# Substitutions in a minibinder against endoribonuclease L-PSP

The target is endoribonuclease L-PSP from Pseudomonadota.

Target sequence: MKYYLPPAGLKTPPLSFATEADGFLFVSGIPGFMEDGTLEPNFAEQFHRVVSNIRDILRQAGCEFKDILKLTVFLTRPGDIEEMNRLYGPAFGPAPYPARTTLVVQALPTPEMLLEAECIVLLP

Starting binder: GEEEMAAIEAAMKPLFDRFVDALGEAEPENASDLYEEGYQLFLEGRKNGDFSKFEATVREMIREAEELARQ

The two are predicted to dock like this:
Amino acid sequence: MKYYLPPAGLKTPPLSFATEADGFLFVSGIPGFMEDGTLEPNFAEQFHRVVSNIRDILRQAGCEFKDILKLTVFLTRPGDIEEMNRLYGPAFGPAPYPARTTLVVQALPTPEMLLEAECIVLLP
Amino acid sequence: GEEEMAAIEAAMKPLFDRFVDALGEAEPENASDLYEEGYQLFLEGRKNGDFSKFEATVREMIREAEELARQ
Repeated sequence: MKYYLPPAGLKTPPLSFATEADGFLFVSGIPGFMEDGTLEPNFAEQFHRVVSNIRDILRQAGCEFKDILKLTVFLTRPGDIEEMNRLYGPAFGPAPYPARTTLVVQALPTPEMLLEAECIVLLP
Repeated sequence: GEEEMAAIEAAMKPLFDRFVDALGEAEPENASDLYEEGYQLFLEGRKNGDFSKFEATVREMIREAEELARQ
């Protein structure tokens, strides 16, 4: 079992950014916080940051987006689904895309969070 | 100042949105890499207070994507 930990000094809930075992990587639900801990107020900007934050974690594990088996997107507003799909295509594309679940939840851990995403990755 | 930089940044966001739309239409083989490059250039512009590299690069990538989509 290998653990990918948050950087020292970063405040996070009790979690690892990812865990690795048996050829798979399990990435925690990743929100769109900037390096300084701030969160952009609009959906598109949070989405861009979520994608970038996930990519950074995958790079640490030697993975690429094409290695993603399953991605789950948690949203807080149904009205963001159409925009999410528009941004998702370029961000994770081109086809074929990973398996995906999209759902709208009542809330995420802080009220400013509009989305987070988790994924399961096949190690190269 | 900070207010001027916020206004410049706000003016660049529609350009990034056009870029994402162009990638979605063209579906180039390296779409995800281009998306990330454009986003990192935007962040660099915010950090440096200079969006000229972002604007020039992204406008070129938009033009290339639109050309591809027409084929």

All structures and binding changes here are computed predictions for each variant, not measurements.

## V20I and D21Y

On the binder's first helix, V20 packs against target L87 and P90, and D21 forms a salt bridge with target R86. Swap in V20I and D21Y, and the candidate is predicted to bind much like the starting design, which remains the reference. I20 keeps only L87, Y21 grazes R86, and binder D17 loses its R86 bridge, while binder E36 gains a hydrogen bond to target S52. The R86 bridges appear dispensable here.

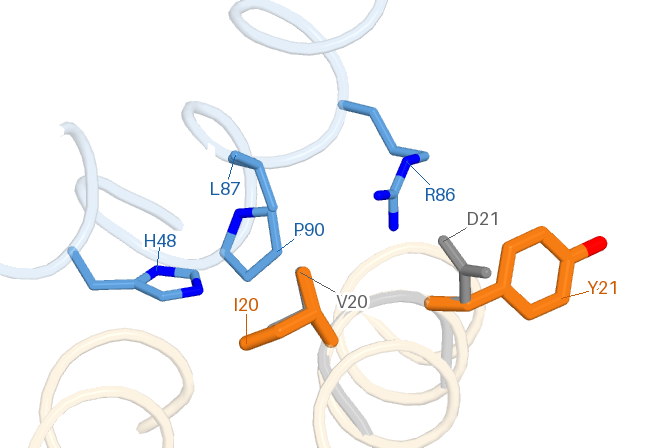
V20I and D21Y near target R86, L87 and P90, with old side chains gray, new ones orange and target residues blue. Dashes in these pictures mark polar contacts in a single prediction; the discussion ignores those that don't recur across predictions.

## K13Q, Y35N and Y39F

Binder K13 pairs with target E45. On the second helix, Y35 hydrogen-bonds to target H48 and packs against H48, V51, P90 and A91, while Y39 lies against H48, R49 and S52. The predicted effect on binding is strongly negative. No reliable pose emerges; losing the large Y35 ring is a plausible cause, though not an isolated one.

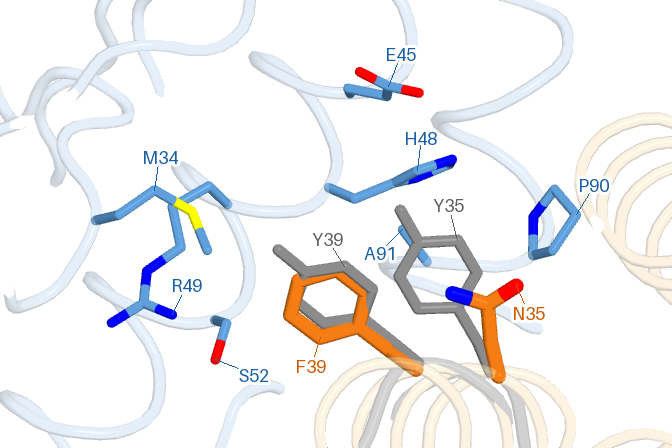
Y35N and Y39F overlaid on the reference pose, near target H48, R49, S52 and P90.

## D17E, E36Y and Y39M

Binder D17 bridges to target R86, E36 bridges to R55, and Y39 covers H48, R49 and S52. Predicted affinity worsens sharply. E17 keeps its bridge, Y36 packs on S52 and R55 and hydrogen-bonds to D56, and M39 loses R49. New salt bridges appear elsewhere, but may not offset the lost E36 charge and Y39 ring.

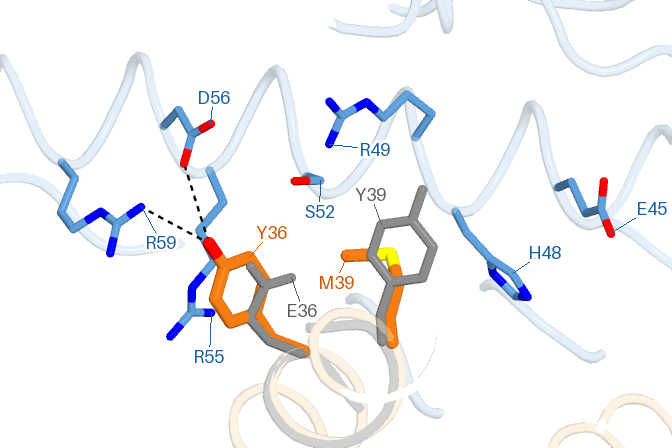
E36Y and Y39M near target H48, R49, S52, R55 and D56.

## E27D, Y35T and E36R

Binder loop residue E27 brushes target P94 and Y97, Y35 sits between H48 and P90, and E36 pairs with R55. Modelled binding deteriorates badly, leaving no dependable pose. Threonine probably cannot fill the tyrosine's space, and R36 would face a like charge in R55.

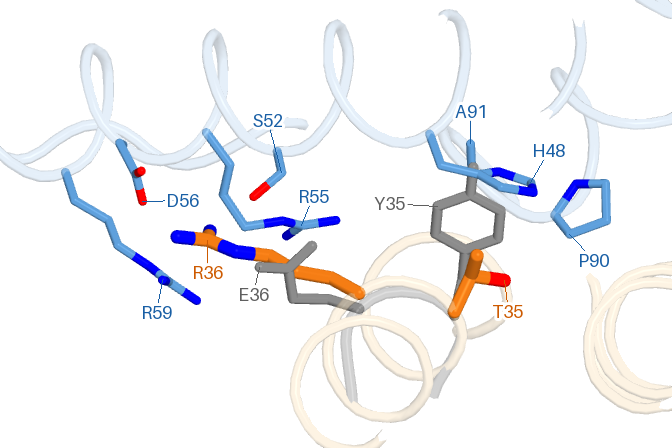
Y35T and E36R overlaid on the reference pose, near target H48, R55 and P90.

## F19L and D33R

Binder F19, on the first helix, has no persistent target contact, and D33, on the second, only grazes target R55. With these substitutions, predicted affinity rises, and this candidate becomes the reference. Neither new side chain holds a contact, and binder V20 loses P90, so the contacts do not explain the gain.

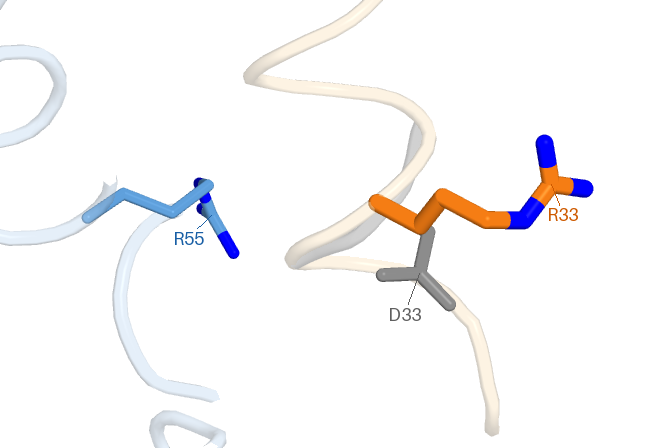
D33R beside target R55.

## F16L, V20T and A31V

Binder F16 packs on target H48, V20 on L87, and A31 lightly touches P90, G93 and P94. Against the new reference, expected affinity is far lower, and the pose is uncertain. A lost ring, a more polar position 20 or crowding at 31 could each contribute.

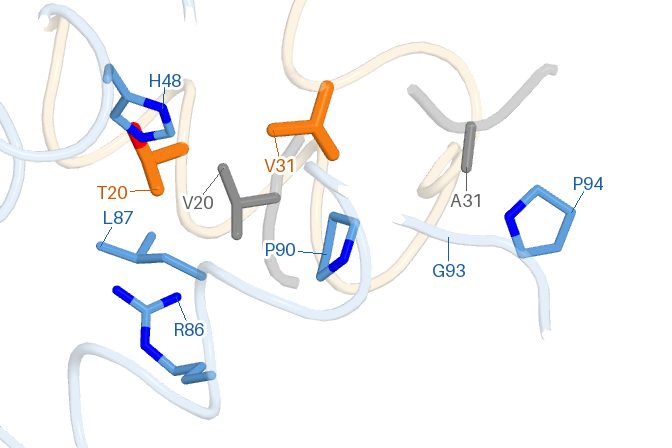
V20T and A31V near target L87, P90, G93 and P94.

## V20Q, G24I and S32I

Binder V20 rests on target L87, and G24 skims P90. S32 hydrogen-bonds to R55 and to the backbone of P90, A91 and G93. The candidate is predicted to be a much weaker binder, without a trustworthy pose. S32 lies so close to the target's main chain that isoleucine may not fit, although the other substitutions could also hurt.

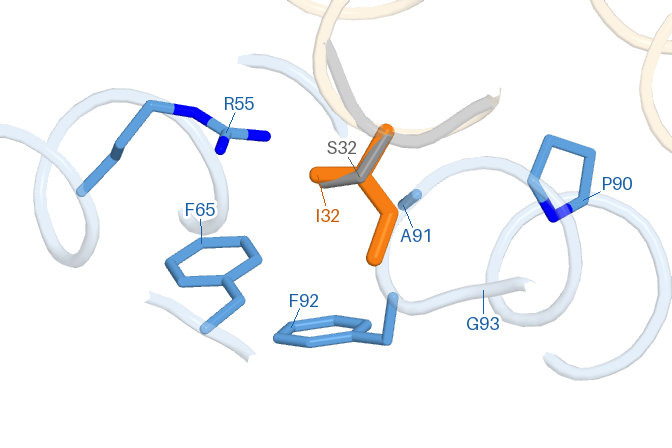
S32I overlaid on the reference pose, near target R55, P90, A91 and G93.

## S32Q, E36Y and L43M

Binder S32 and E36 both engage target R55, while L43, further along the second helix, grazes M34 and R49. The computed effect on binding is heavily negative. Q32 packs on F65 and A91 but loses the position's hydrogen bonds, Y36 trades the R55 bridge for a D56 hydrogen bond, and M43 packs on M34. The added packing seems a poor exchange for the polar network.

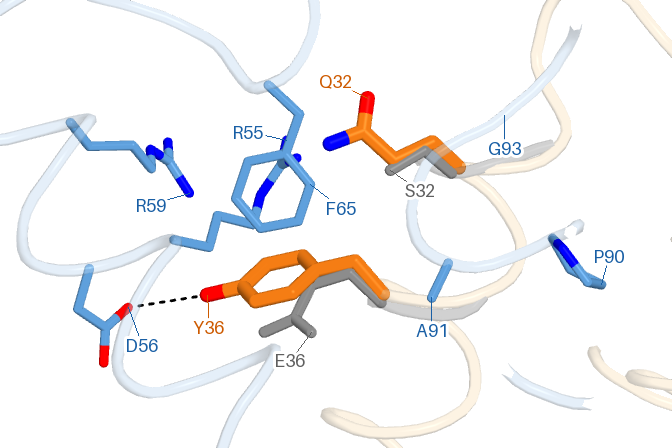
S32Q and E36Y near target R55, D56, F65 and A91.

## E27A and R46E

Binder E27 barely reaches target P94 and Y97, whereas R46, on the second helix, forms a salt bridge with E40. Predicted affinity drops steeply, and the binder cannot be placed reliably. Turning that attraction into repulsion is the likelier cause, though E27A may contribute.

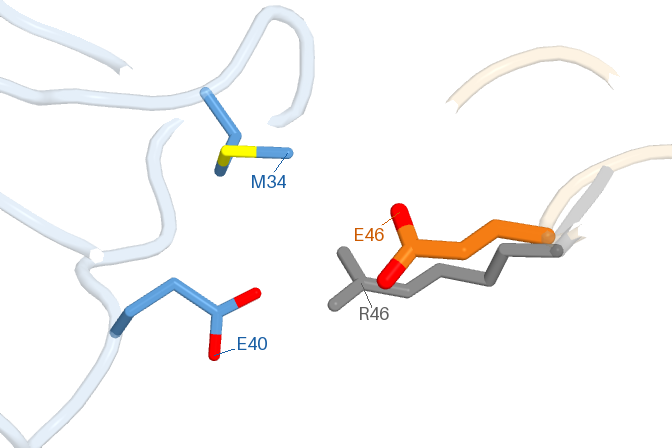
R46E overlaid on the reference pose, near target M34 and E40.

## K13I, V20E and L43V

Binder K13 pairs with target E45, V20 contacts L87, and L43 lightly touches M34 and R49. Modelled binding worsens greatly, with no convincing pose. Isoleucine cannot make the salt bridge, and E20 would bring charge against a leucine; either could be costly.

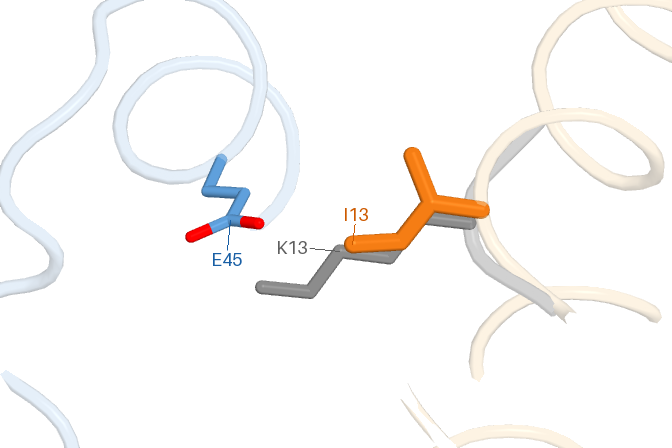
K13I overlaid on the reference pose, beside target E45.

## K13R, D17S and A31S

Binder K13 and D17 bridge to target E45 and R86 respectively, and A31 skims P90, G93 and P94. Predicted affinity rises, so these substitutions join F19L and D33R in the reference. R13 reaches both E40 and E45, S17 hydrogen-bonds to R86, and S31 bonds to the P90 backbone while packing on G93. Binder V20 also gains R86 and P90. Arginine's reach and serine's compact hydroxyl plausibly help, but their shares cannot be separated.

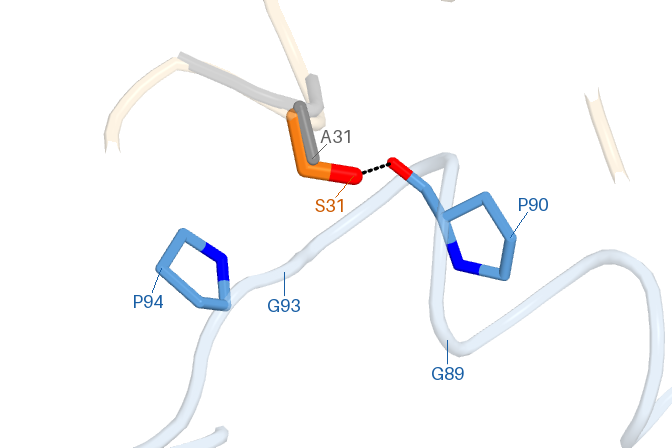
A31S near target G89, P90, G93 and P94.

## R13Q and Y39L

Binder R13 spans target E40 and E45, and Y39 packs on H48, R49 and S52. Expected affinity is far below the reference. Q13 manages only a hydrogen bond to E45, L39 keeps only H48, and binder Q40 loses its bond to S52. Both charge pairing and coverage of the target helix shrink, probably explaining the decline.

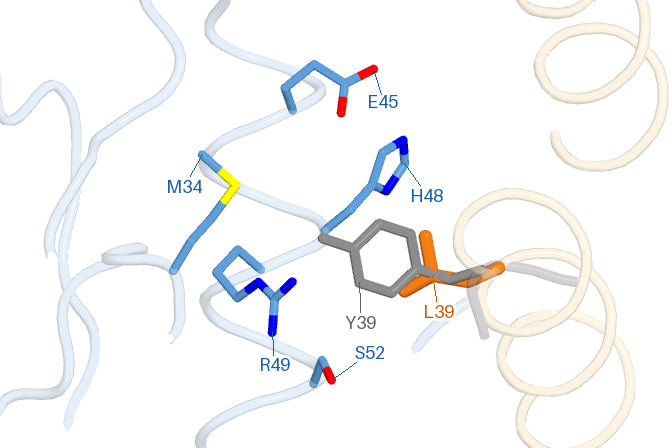
Y39L near target H48, R49 and S52.

## V20I, S32A and R33D

Binder V20 packs on target R86, L87 and P90, S32 holds its hydrogen-bond network and touches F92, and R33 has no lasting contact. The candidate is predicted to bind about as well as the reference, which stays. I20 keeps the same partners, A32 retains backbone bonds to R55 and G93, and D33 bridges to R55. Small size may matter more at 32 than the hydroxyl.

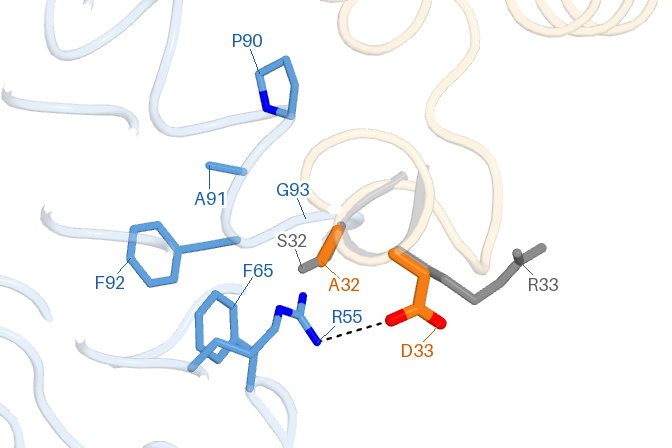
S32A and R33D near target R55, A91 and G93.

## R13V, L23R and Y35T

Binder R13 pairs with target E40 and E45, L23 on the first helix packs on P90, and Y35 lies against H48, V51, P90 and A91. The predicted effect is severely negative, and the pose is unresolved. Stripping a charge and a ring while bringing arginine against proline offers several possible causes.

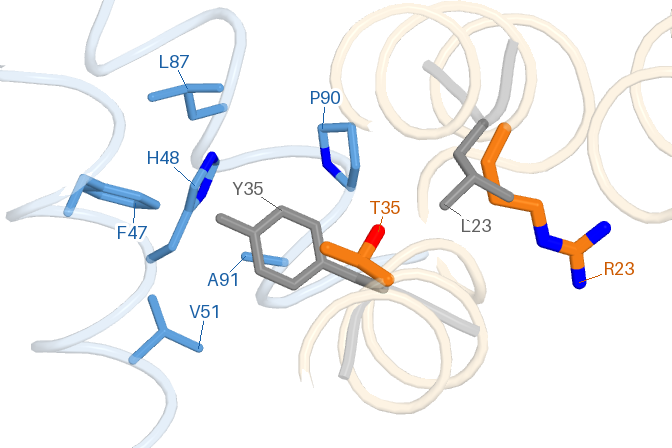
Y35T and L23R overlaid on the reference pose, near target H48, V51, P90 and A91.

## V20I and R33D

Binder V20 contacts target R86, L87 and P90, while R33 has no steady partner. Computed affinity is maintained, and the reference is unchanged. I20 preserves the packing, and D33 bridges to R55 without evident benefit. The same result with S32A included suggests that alanine costs little there. It also casts doubt on D33R as the source of the earlier gain.

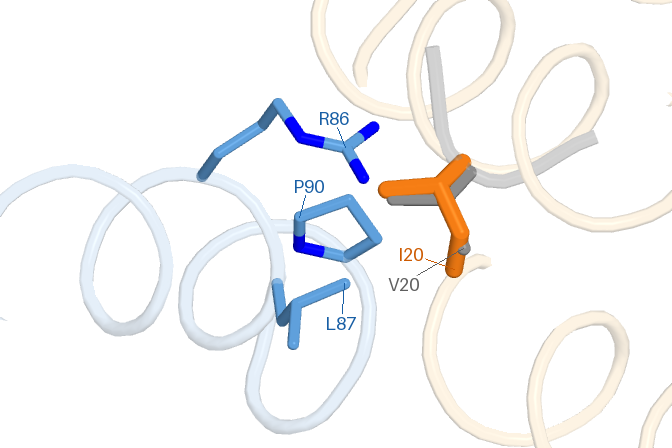
V20I near target R86, L87 and P90.

## L23Y and S32V

Binder L23 rests on target P90, and S32 nestles against R55 and the P90–G93 stretch. Predicted binding worsens drastically, with no credible pose. Both replacements are bulkier and may prevent close approach to the target's backbone.

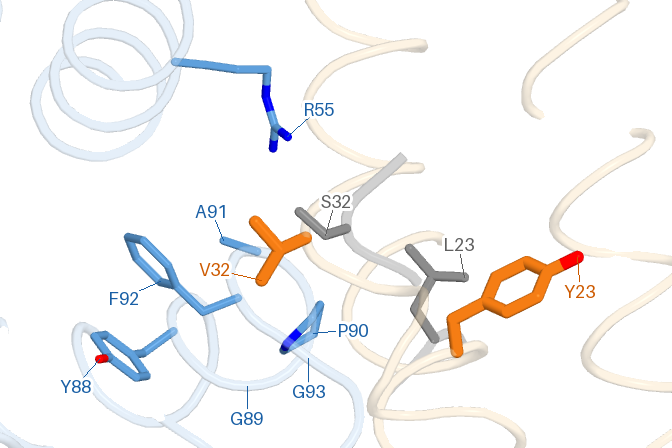
S32V and L23Y overlaid on the reference pose, near target R55, P90, A91 and G93.

## What the target wants

The best design carries K13R, D17S, F19L, A31S and D33R. It has a confidently modelled interface and is predicted to bind better than the start.

Final binder: GEEEMAAIEAAMRPLFSRLVDALGEAEPENSSRLYEEGYQLFLEGRKNGDFSKFEATVREMIREAEELARQ

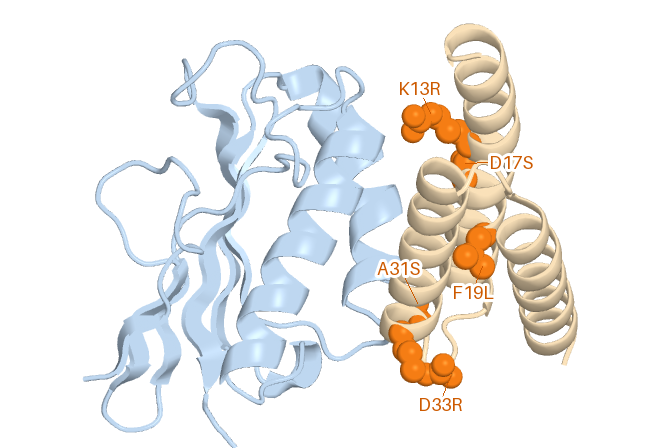
The final complex, with the target pale blue, the binder pale orange and the substituted side chains as orange spheres.

The predictions favor an aromatic centre, with binder F16, Y35 and Y39 around target H48. Beside it, they favor aliphatic packing on target L87 and P90, from valine or isoleucine at binder position 20 and leucine at 23. Against the target's P90–G93 backbone, small residues fare best: serine at 31, and serine or alanine at 32.

Complementary charges flank this centre, with binder R13 and R46 facing the acidic patch of target E40 and E45, and binder E36 facing R55. Binder positions 17, 21 and 33 seem more forgiving.

The changes to avoid are replacing either tyrosine, enlarging position 32, making position 20 polar, and removing or reversing the charges at 13, 36 and 46. Each appears only alongside other substitutions, so these remain inferences from the predicted losses.